Researcher: The target is the cell division protein FtsZ from Enterobacterales, possibly just one domain of it: MYGTALMPRHAVVPGTMIKHKGKYWRASANLEKGLYALTPSEVTRINSDTIEVMLNQRGLPLIN

The starting binder is an antibody Fv: VH: EVQLVESGGGLVQPGGSLRLSCAASGFTFSSYLMHWVRQAPGKGLEWVASIDIDGDYTSYADSVKGRFTISADTSKNTAYLQMNSLRAEDTAVYYCARGPDTSSDTWLGGEMDYWGQGTLVTVSS VL: DIQMTQSPSSLSASVGDRVTITCRASQSVLINNLAWYQQKPGKAPKLLIYSASTLQSGVPSRFSGSRSGTDFTLTISSLQPEDFATYYCQQLDYSFTWTFGQGTKVELK

Structure prediction before any mutation:
Amino acid sequence: MYGTALMPRHAVVPGTMIKHKGKYWRASANLEKGLYALTPSEVTRINSDTIEVMLNQRGLPLIN
Amino acid sequence: EVQLVESGGGLVQPGGSLRLSCAASGFTFSSYLMHWVRQAPGKGLEWVASIDIDGDYTSYADSVKGRFTISADTSKNTAYLQMNSLRAEDTAVYYCARGPDTSSDTWLGGEMDYWGQGTLVTVSS
Amino acid sequence: DIQMTQSPSSLSASVGDRVTITCRASQSVLINNLAWYQQKPGKAPKLLIYSASTLQSGVPSRFSGSRSGTDFTLTISSLQPEDFATYYCQQLDYSFTWTFGQGTKVELK
Repeated sequence: MYGTALMPRHAVVPGTMIKHKGKYWRASANLEKGLYALTPSEVTRINSDTIEVMLNQRGLPLIN
Repeated sequence: EVQLVESGGGLVQPGGSLRLSCAASGFTFSSYLMHWVRQAPGKGLEWVASIDIDGDYTSYADSVKGRFTISADTSKNTAYLQMNSLRAEDTAVYYCARGPDTSSDTWLGGEMDYWGQGTLVTVSS
Repeated sequence: DIQMTQSPSSLSASVGDRVTITCRASQSVLINNLAWYQQKPGKAPKLLIYSASTLQSGVPSRFSGSRSGTDFTLTISSLQPEDFATYYCQQLDYSFTWTFGQGTKVELK
């Protein structure tokens, strides 16, 4: 793991790995009412203004 | 008692339009993910469209994108499927189905626990 | 772009047989969001199993679901007369799309 950073929710693209409520999620659709994100078993819709994204080895958002 | 009742099916010519309705009762309609699933005669199930009513989000199968629109009217507890530019391959029984309660922080997402009895759409010259 | 492939497409069995139906996902995505449905002719599908292995309320305990990698299995431990039907798997992917398998028809031998 190469750390995390906060970024504006509107900038999160599908596939970005994020940290939310102590879990790691894969970002999906990003809409006005929220960012959808999924684990293998759960779905959530996040409406926070900022999102904690996981970073790759170059310090950029980790996109899977 | 959860109930879903589809209506609006019928015979339509290719290129025509129909609007299907799914009247819901027995649960808090606006809190649930709702689906349309179709089944062509003698064929399997095909997902068509979904709406997260609380999240104002819609998703569509590639086969219907740009032609079909899913919507909901929470004052009438009714979901709709507007079908435009209909083709022969759209001939099917159309079911509405209830997904998970999306009003909670997290949900499971995949299952469709209650289904209506379906409405038949026939697209034929 | 997830495909769900069920096998077999059909099978013949006798009352009391153990029946196994397999559903394979084309990719390792949202594997636990798999559901199984039973459908009888002229009727709507009925949810049997969700989250790969959780039995829906009111479904007999002879039905069970399991997962090994991208392979998901529905098992009927002792087939009953009311179990002759078509069975579908279904999953949700990370793109927020739902995909059904093509179905498996279980017929009386």

How does it sit?

Modeller: All the structures are computed, and each effect on binding comes from a calculation rather than an experiment. H: and L: mark the heavy and light chains, numbered sequentially along each; unprefixed residues belong to the target.

The Fv covers several strands and their adjoining loops. In CDR-H2, H:Asp52 and H:Asp54 form salt bridges with Arg45, while H:Asp52 and H:Tyr57 meet Tyr36. In CDR-H3, H:Asp105 pairs with Lys21, and H:Trp107 lies against Tyr36, Val43 and Thr44. CDR-L1 meets the loop at Pro40, and CDR-L3 reaches Arg26, Ser28 and Leu38.

Researcher: What happens in the first trial, H:threonine 106 to phenylalanine with L:asparagine 32 to aspartate?

Modeller: The pair is predicted to be harmless but no help, so the starting design remains the running best. H:Phe106 keeps the contact with Trp25 and also reaches Lys21 and Thr44, while H:Asp56 gains a salt bridge with Lys33. L:Asp32 retains the hydrogen bond to Pro40, which runs between backbones and needs no particular side chain. Extra contacts need not add up to a gain.

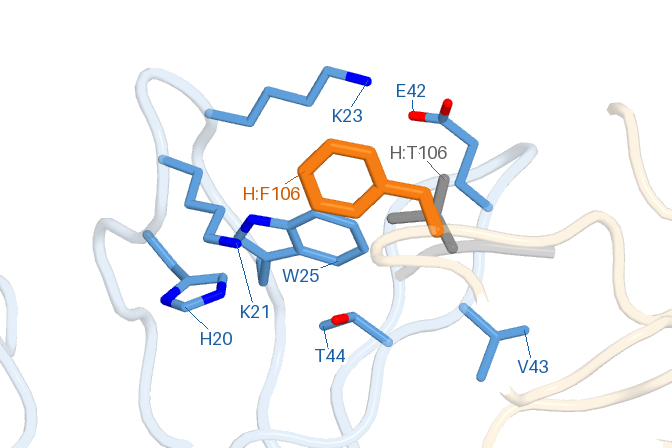
Position H:106, threonine in gray and phenylalanine in orange, with target residues including Lys21, Trp25 and Thr44 in blue. Throughout, dashed lines are the polar contacts of just the one model drawn; the text goes by what most predictions agree on, which may be fewer bonds.

Researcher: And H:glycine 55 to glutamate?

Modeller: That design is predicted to bind worse and is dropped. The glycine only grazes Lys33, Tyr36 and Arg45. An acid might seem to suit those basic neighbours, but the model cannot place the variant reliably. Perhaps the loop needs glycine's small size or backbone freedom.

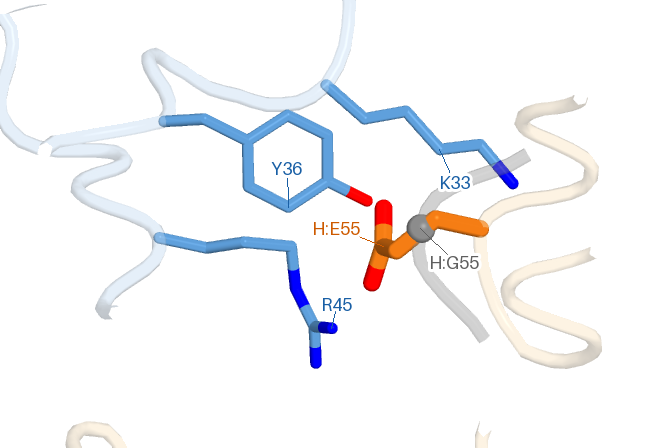
H:glycine 55 to glutamate, with Lys33, Tyr36 and Arg45.

Researcher: What about H:aspartate 52 to asparagine with L:asparagine 32 to proline?

Modeller: The result is less likely to bind, by the model, and neither swap stays. No dependable structure emerges. Asparagine lacks the charge that pairs H:Asp52 with Arg45, and proline could disturb the backbone that bonds to Pro40. Either might be responsible.

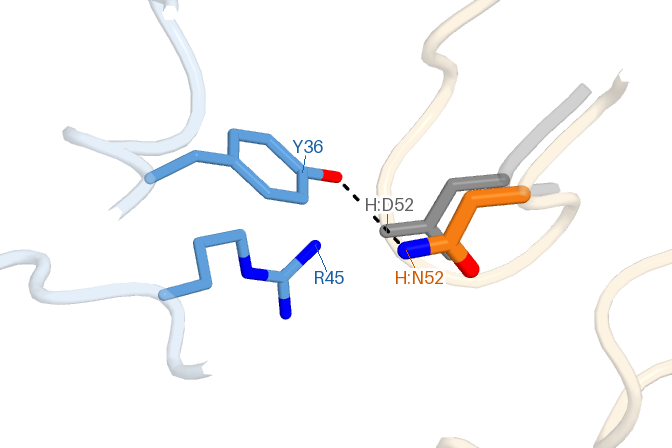
H:aspartate 52 to asparagine, with Tyr36 and Arg45.

Researcher: How does H:aspartate 54 to leucine fare with L:tyrosine 94 to tryptophan?

Modeller: This design is predicted to bind far better and becomes the running best. L:Trp94 keeps the tyrosine's contacts with Arg26 and Leu38 and its backbone hydrogen bond to Ser28, and its larger ring extends to Thr39 and Pro40. H:Leu54 gives up the salt bridge and only brushes Lys33 and Arg45, while the backbone of H:Thr102 gains a hydrogen bond to Arg45. This trial alone cannot divide the credit.

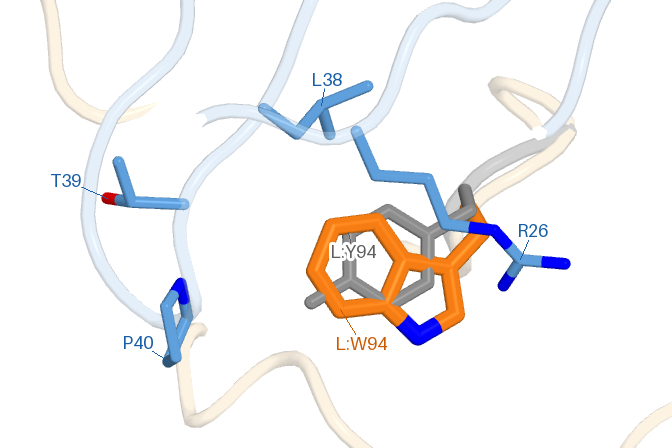
L:tyrosine 94 to tryptophan, with Arg26, Leu38, Thr39 and Pro40.

Researcher: Take H:aspartate 52 to tryptophan with H:tyrosine 57 to phenylalanine.

Modeller: Together they are predicted to be very harmful, and both are discarded. The binding geometry is uncertain. H:Tyr57 lies against Ala29, Leu31 and Tyr36, and phenylalanine keeps its ring. Tryptophan is the more drastic change, putting neutral bulk where a small acid bonds to Tyr36 and Arg45, but its effect is not isolated.

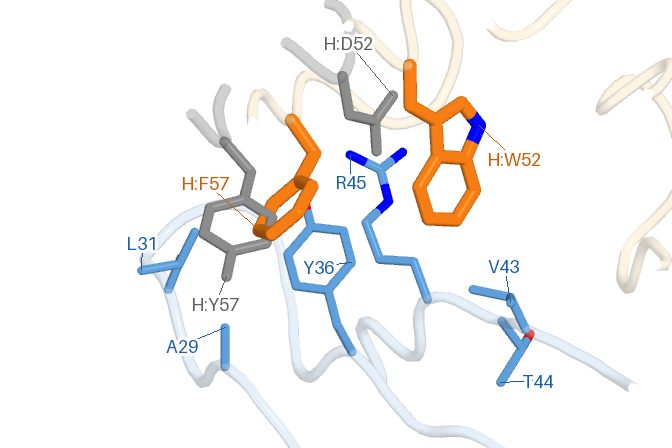
H:aspartate 52 to tryptophan and H:tyrosine 57 to phenylalanine, with Ala29, Leu31, Tyr36 and Arg45.

Researcher: What does L:aspartate 93 to glutamate do?

Modeller: It is predicted to be neutral, so the running best stands. Both acids merely skim Leu38, and lengthening the side chain finds no new partner.

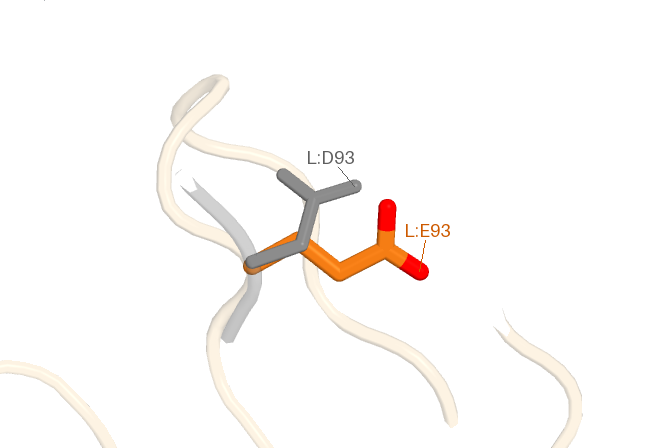
L:aspartate 93 to glutamate, with no target residue near enough to draw.

Researcher: And L:serine 95 to aspartate?

Modeller: This swap is predicted to be helpful and joins the running best. Either residue has only a glancing contact with Ser28, so the contacts do not explain the gain. Longer-range attraction to the target's basic residues is one possibility.

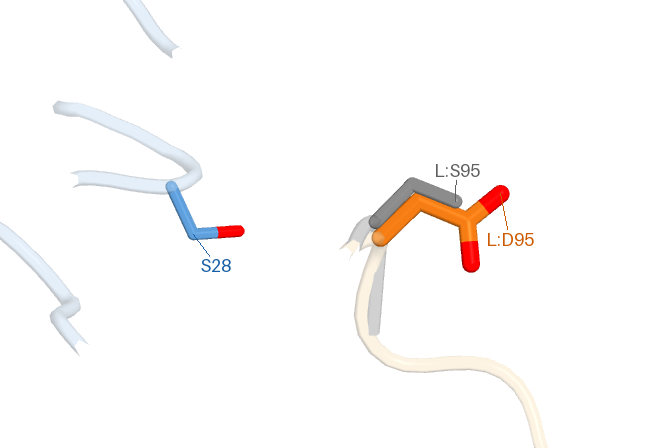
L:serine 95 to aspartate, with Ser28.

Researcher: What comes of H:glycine 55 to tyrosine with L:tryptophan 94 back to tyrosine?

Modeller: The model makes this design much less likely to bind, and it is set aside. Its structure is too uncertain to read. The smaller ring at L:94 may give up Thr39 and Pro40, while a ring at H:55 may strain or crowd the loop. The two effects cannot be separated.

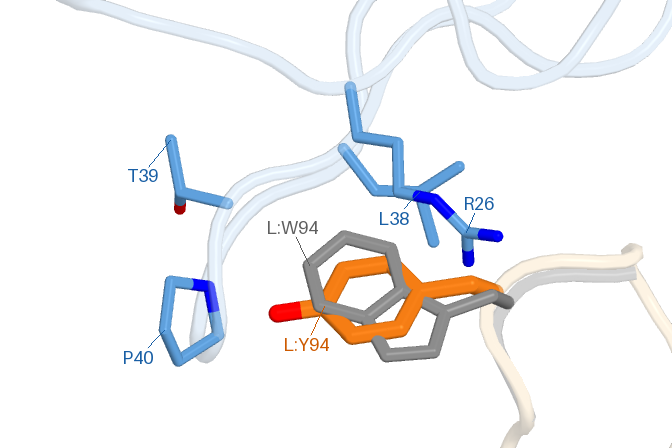
L:tryptophan 94 to tyrosine, with Arg26, Leu38, Thr39 and Pro40.

Researcher: How about L:isoleucine 31 to aspartate with L:tryptophan 94 to leucine?

Modeller: That combination is predicted to bind far worse and is not kept. L:Leu94 holds only Leu38, losing Arg26, Thr39, Pro40 and the backbone bond to Ser28. L:Asp31 still touches Pro40, though a charge is a less natural partner for proline's ring than isoleucine is. The lost contacts point toward L:94, without clearing L:31.

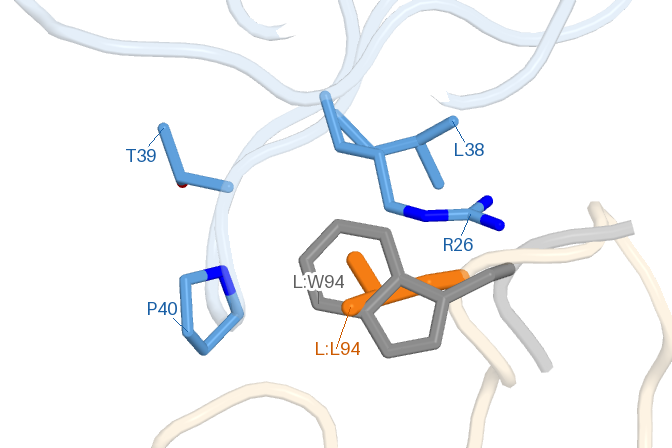
L:tryptophan 94 to leucine, with Arg26, Leu38, Thr39 and Pro40.

Researcher: And H:glycine 55 to tyrosine with H:tyrosine 57 to asparagine?

Modeller: These swaps are predicted to be very harmful, so the running best is unchanged. H:Tyr55 reaches Arg45 and Asn47. H:Asn57 leaves Ala29 but touches Leu31, Lys33 and Tyr36, hydrogen bonding to the last, and L:Phe96 picks up Ala29. However, H:Asp56 loses Lys33, and H:Thr106 loses both Trp25 and a hydrogen bond to Glu42. The local gains seem to come with a shift that unsettles other parts of the interface.

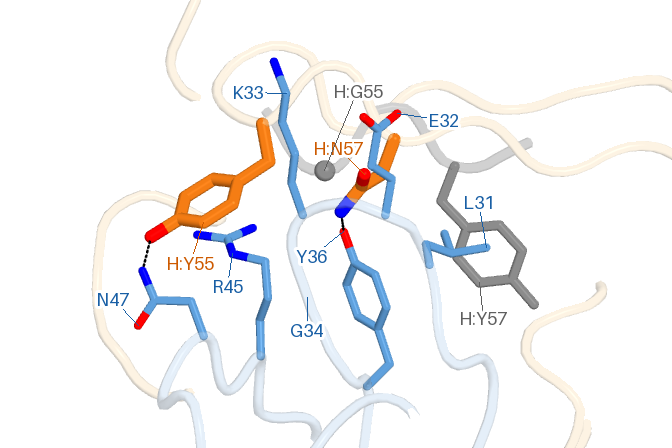
H:glycine 55 to tyrosine and H:tyrosine 57 to asparagine, with Leu31, Lys33, Tyr36, Arg45 and Asn47.

Researcher: What does H:glycine 55 to glutamate do on the current running best?

Modeller: Here it is predicted to bind far worse, and the glycine stays. It sits at the fringe of Leu31, Lys33, Tyr36 and Arg45, and its replacement again leaves the complex uncertain. Since this swap comes alone, it supports the idea that a residue can matter through loop shape while making little contact.

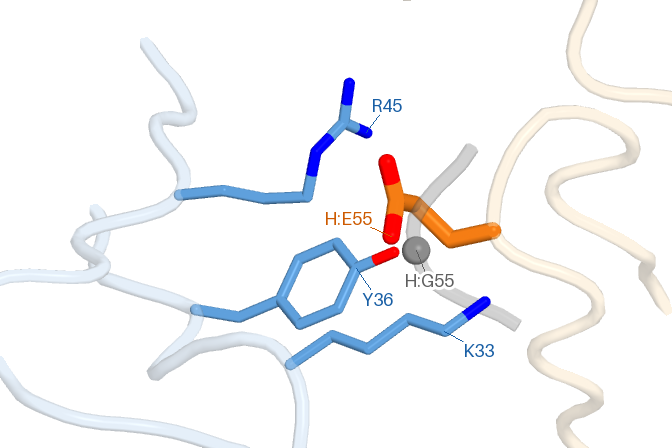
H:glycine 55 to glutamate, with Lys33, Tyr36 and Arg45.

Researcher: What about H:threonine 102 to glutamine?

Modeller: The variant is much less likely to bind, by the model, and is dropped. No trustworthy arrangement is found. H:Thr102 bonds to Arg45 through its backbone, which glutamine could do in principle, so the short, branched side chain may help hold that backbone in place.

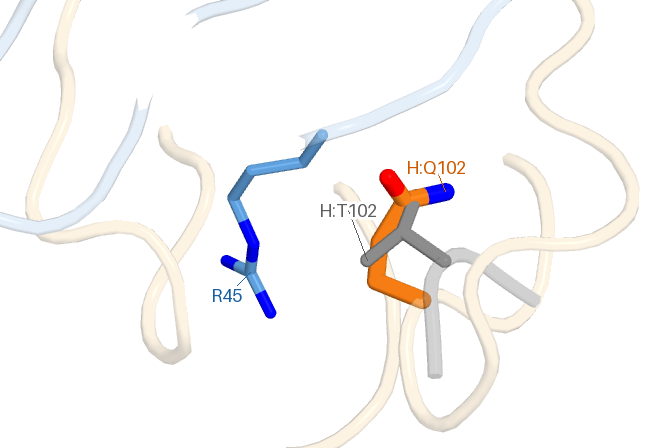
H:threonine 102 to glutamine, with Arg45.

Researcher: Consider H:tyrosine 57 to valine with H:aspartate 105 to glutamine.

Modeller: A design with both is predicted to bind far worse, and neither is retained. Its placement is unclear. Glutamine cannot keep the salt bridge from H:Asp105 to Lys21, and valine may be too short to cover Leu31 and Tyr36. Both remain suspects.

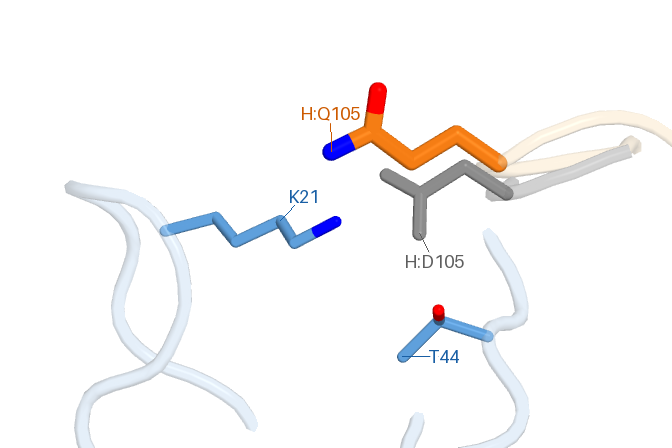
H:aspartate 105 to glutamine, with Lys21 and Thr44.

Researcher: What if the swap is H:leucine 54 back to aspartate?

Modeller: The reversal is predicted to be very harmful, so leucine stays. The salt bridge with Arg45 returns, but the backbone bond from H:Thr102 to Arg45 disappears. This isolates H:54 as important despite leucine's faint contact. Plausibly, an acid here draws Arg45 away from CDR-H3, so the salt bridge costs more than it earns.

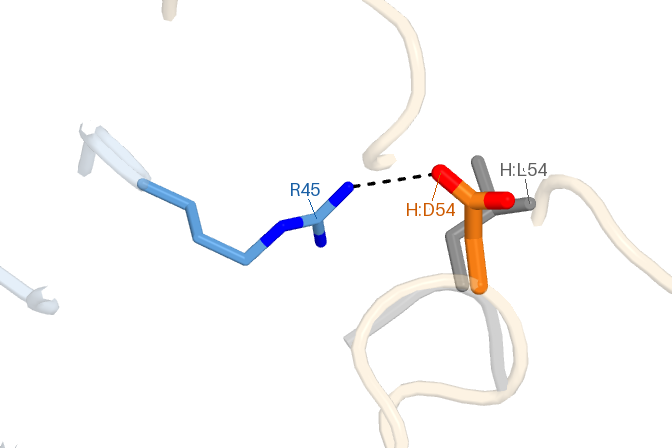
H:leucine 54 to aspartate, with Arg45.

Researcher: And H:tyrosine 57 to leucine?

Modeller: The leucine design is predicted to bind better and takes over as the running best. It lets go of Ala29 but keeps Leu31 and Tyr36. H:Asp56 gains a salt bridge with Lys33, and L:Phe96 gains Ser28 and Leu38. A smaller hydrophobic side chain may let its neighbours settle closer. Phenylalanine, asparagine and valine each came with another swap, so their individual merits are unknown.

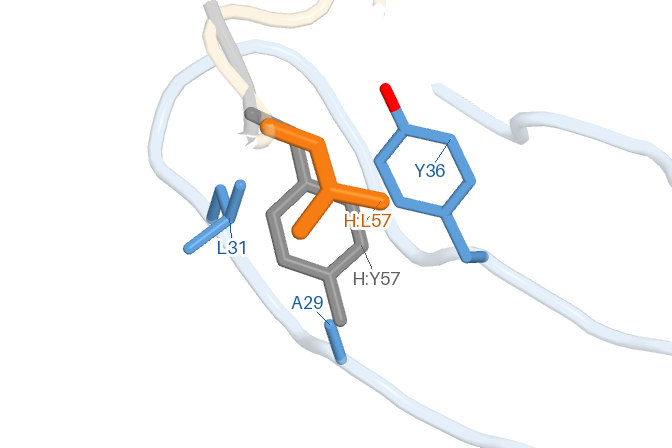
H:tyrosine 57 to leucine, with Ala29, Leu31 and Tyr36.

Researcher: What about L:phenylalanine 96 to leucine?

Modeller: It is predicted to be helpful and is carried forward. Leucine keeps Ser28, Tyr36 and Leu38 while losing Val43. Meanwhile L:Asn33 comes against Ser41 and L:Leu92 against Leu38, suggesting that removing the ring lets the light chain sit more snugly.

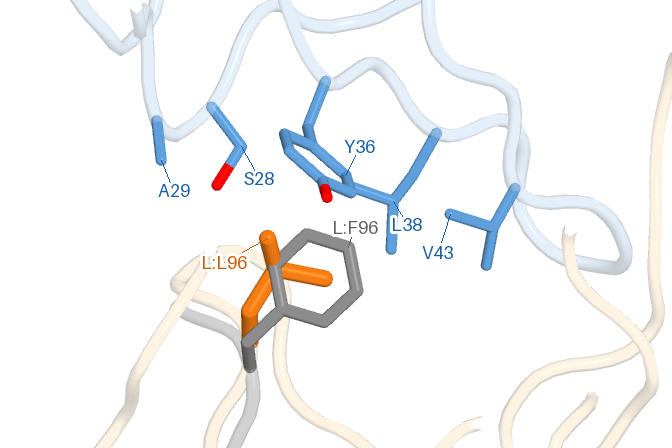
L:phenylalanine 96 to leucine, with Ser28, Tyr36, Leu38 and Val43.

Researcher: Which design is best overall?

Modeller: That last one, which has a confidently modelled interface and is predicted to bind far better than the start. It carries H:Leu54, H:Leu57, L:Trp94, L:Asp95 and L:Leu96.

Its sequence is: VH: EVQLVESGGGLVQPGGSLRLSCAASGFTFSSYLMHWVRQAPGKGLEWVASIDILGDLTSYADSVKGRFTISADTSKNTAYLQMNSLRAEDTAVYYCARGPDTSSDTWLGGEMDYWGQGTLVTVSS VL: DIQMTQSPSSLSASVGDRVTITCRASQSVLINNLAWYQQKPGKAPKLLIYSASTLQSGVPSRFSGSRSGTDFTLTISSLQPEDFATYYCQQLDWDLTWTFGQGTKVELK

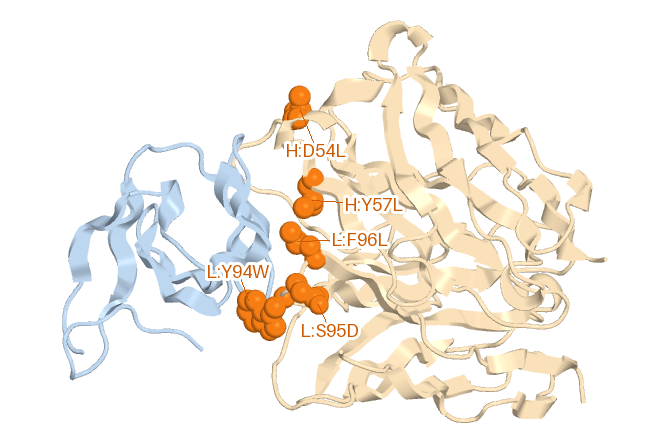
The final complex, target in pale blue and binder in pale orange, with side chains that differ from the start as orange spheres.

Researcher: So what does this target want from a binder?

Modeller: The predictions favor hydrophobic cover over the strands: leucine at H:57 and L:96, with H:Trp107 against Tyr36 and Val43. At L:94 they favor tryptophan, spanning Arg26 to Pro40, though it is never changed alone.

The favored design keeps acids at H:52, H:56 and H:105, facing Arg45, Lys33 and Lys21, and backbone bonds from H:Trp107 to Val43 and L:Asn32 to Pro40. Aspartate is also preferred at L:95, for unclear reasons. Around Arg45, the predictions favor leucine at H:54, glycine at H:55 and threonine at H:102.

They argue against further acids at H:54 or H:55, against glutamine at H:102 and, less directly, against shrinking L:94 or replacing H:Asp52. Here a new salt bridge or a bigger ring is best judged by what it does to the rest of the interface.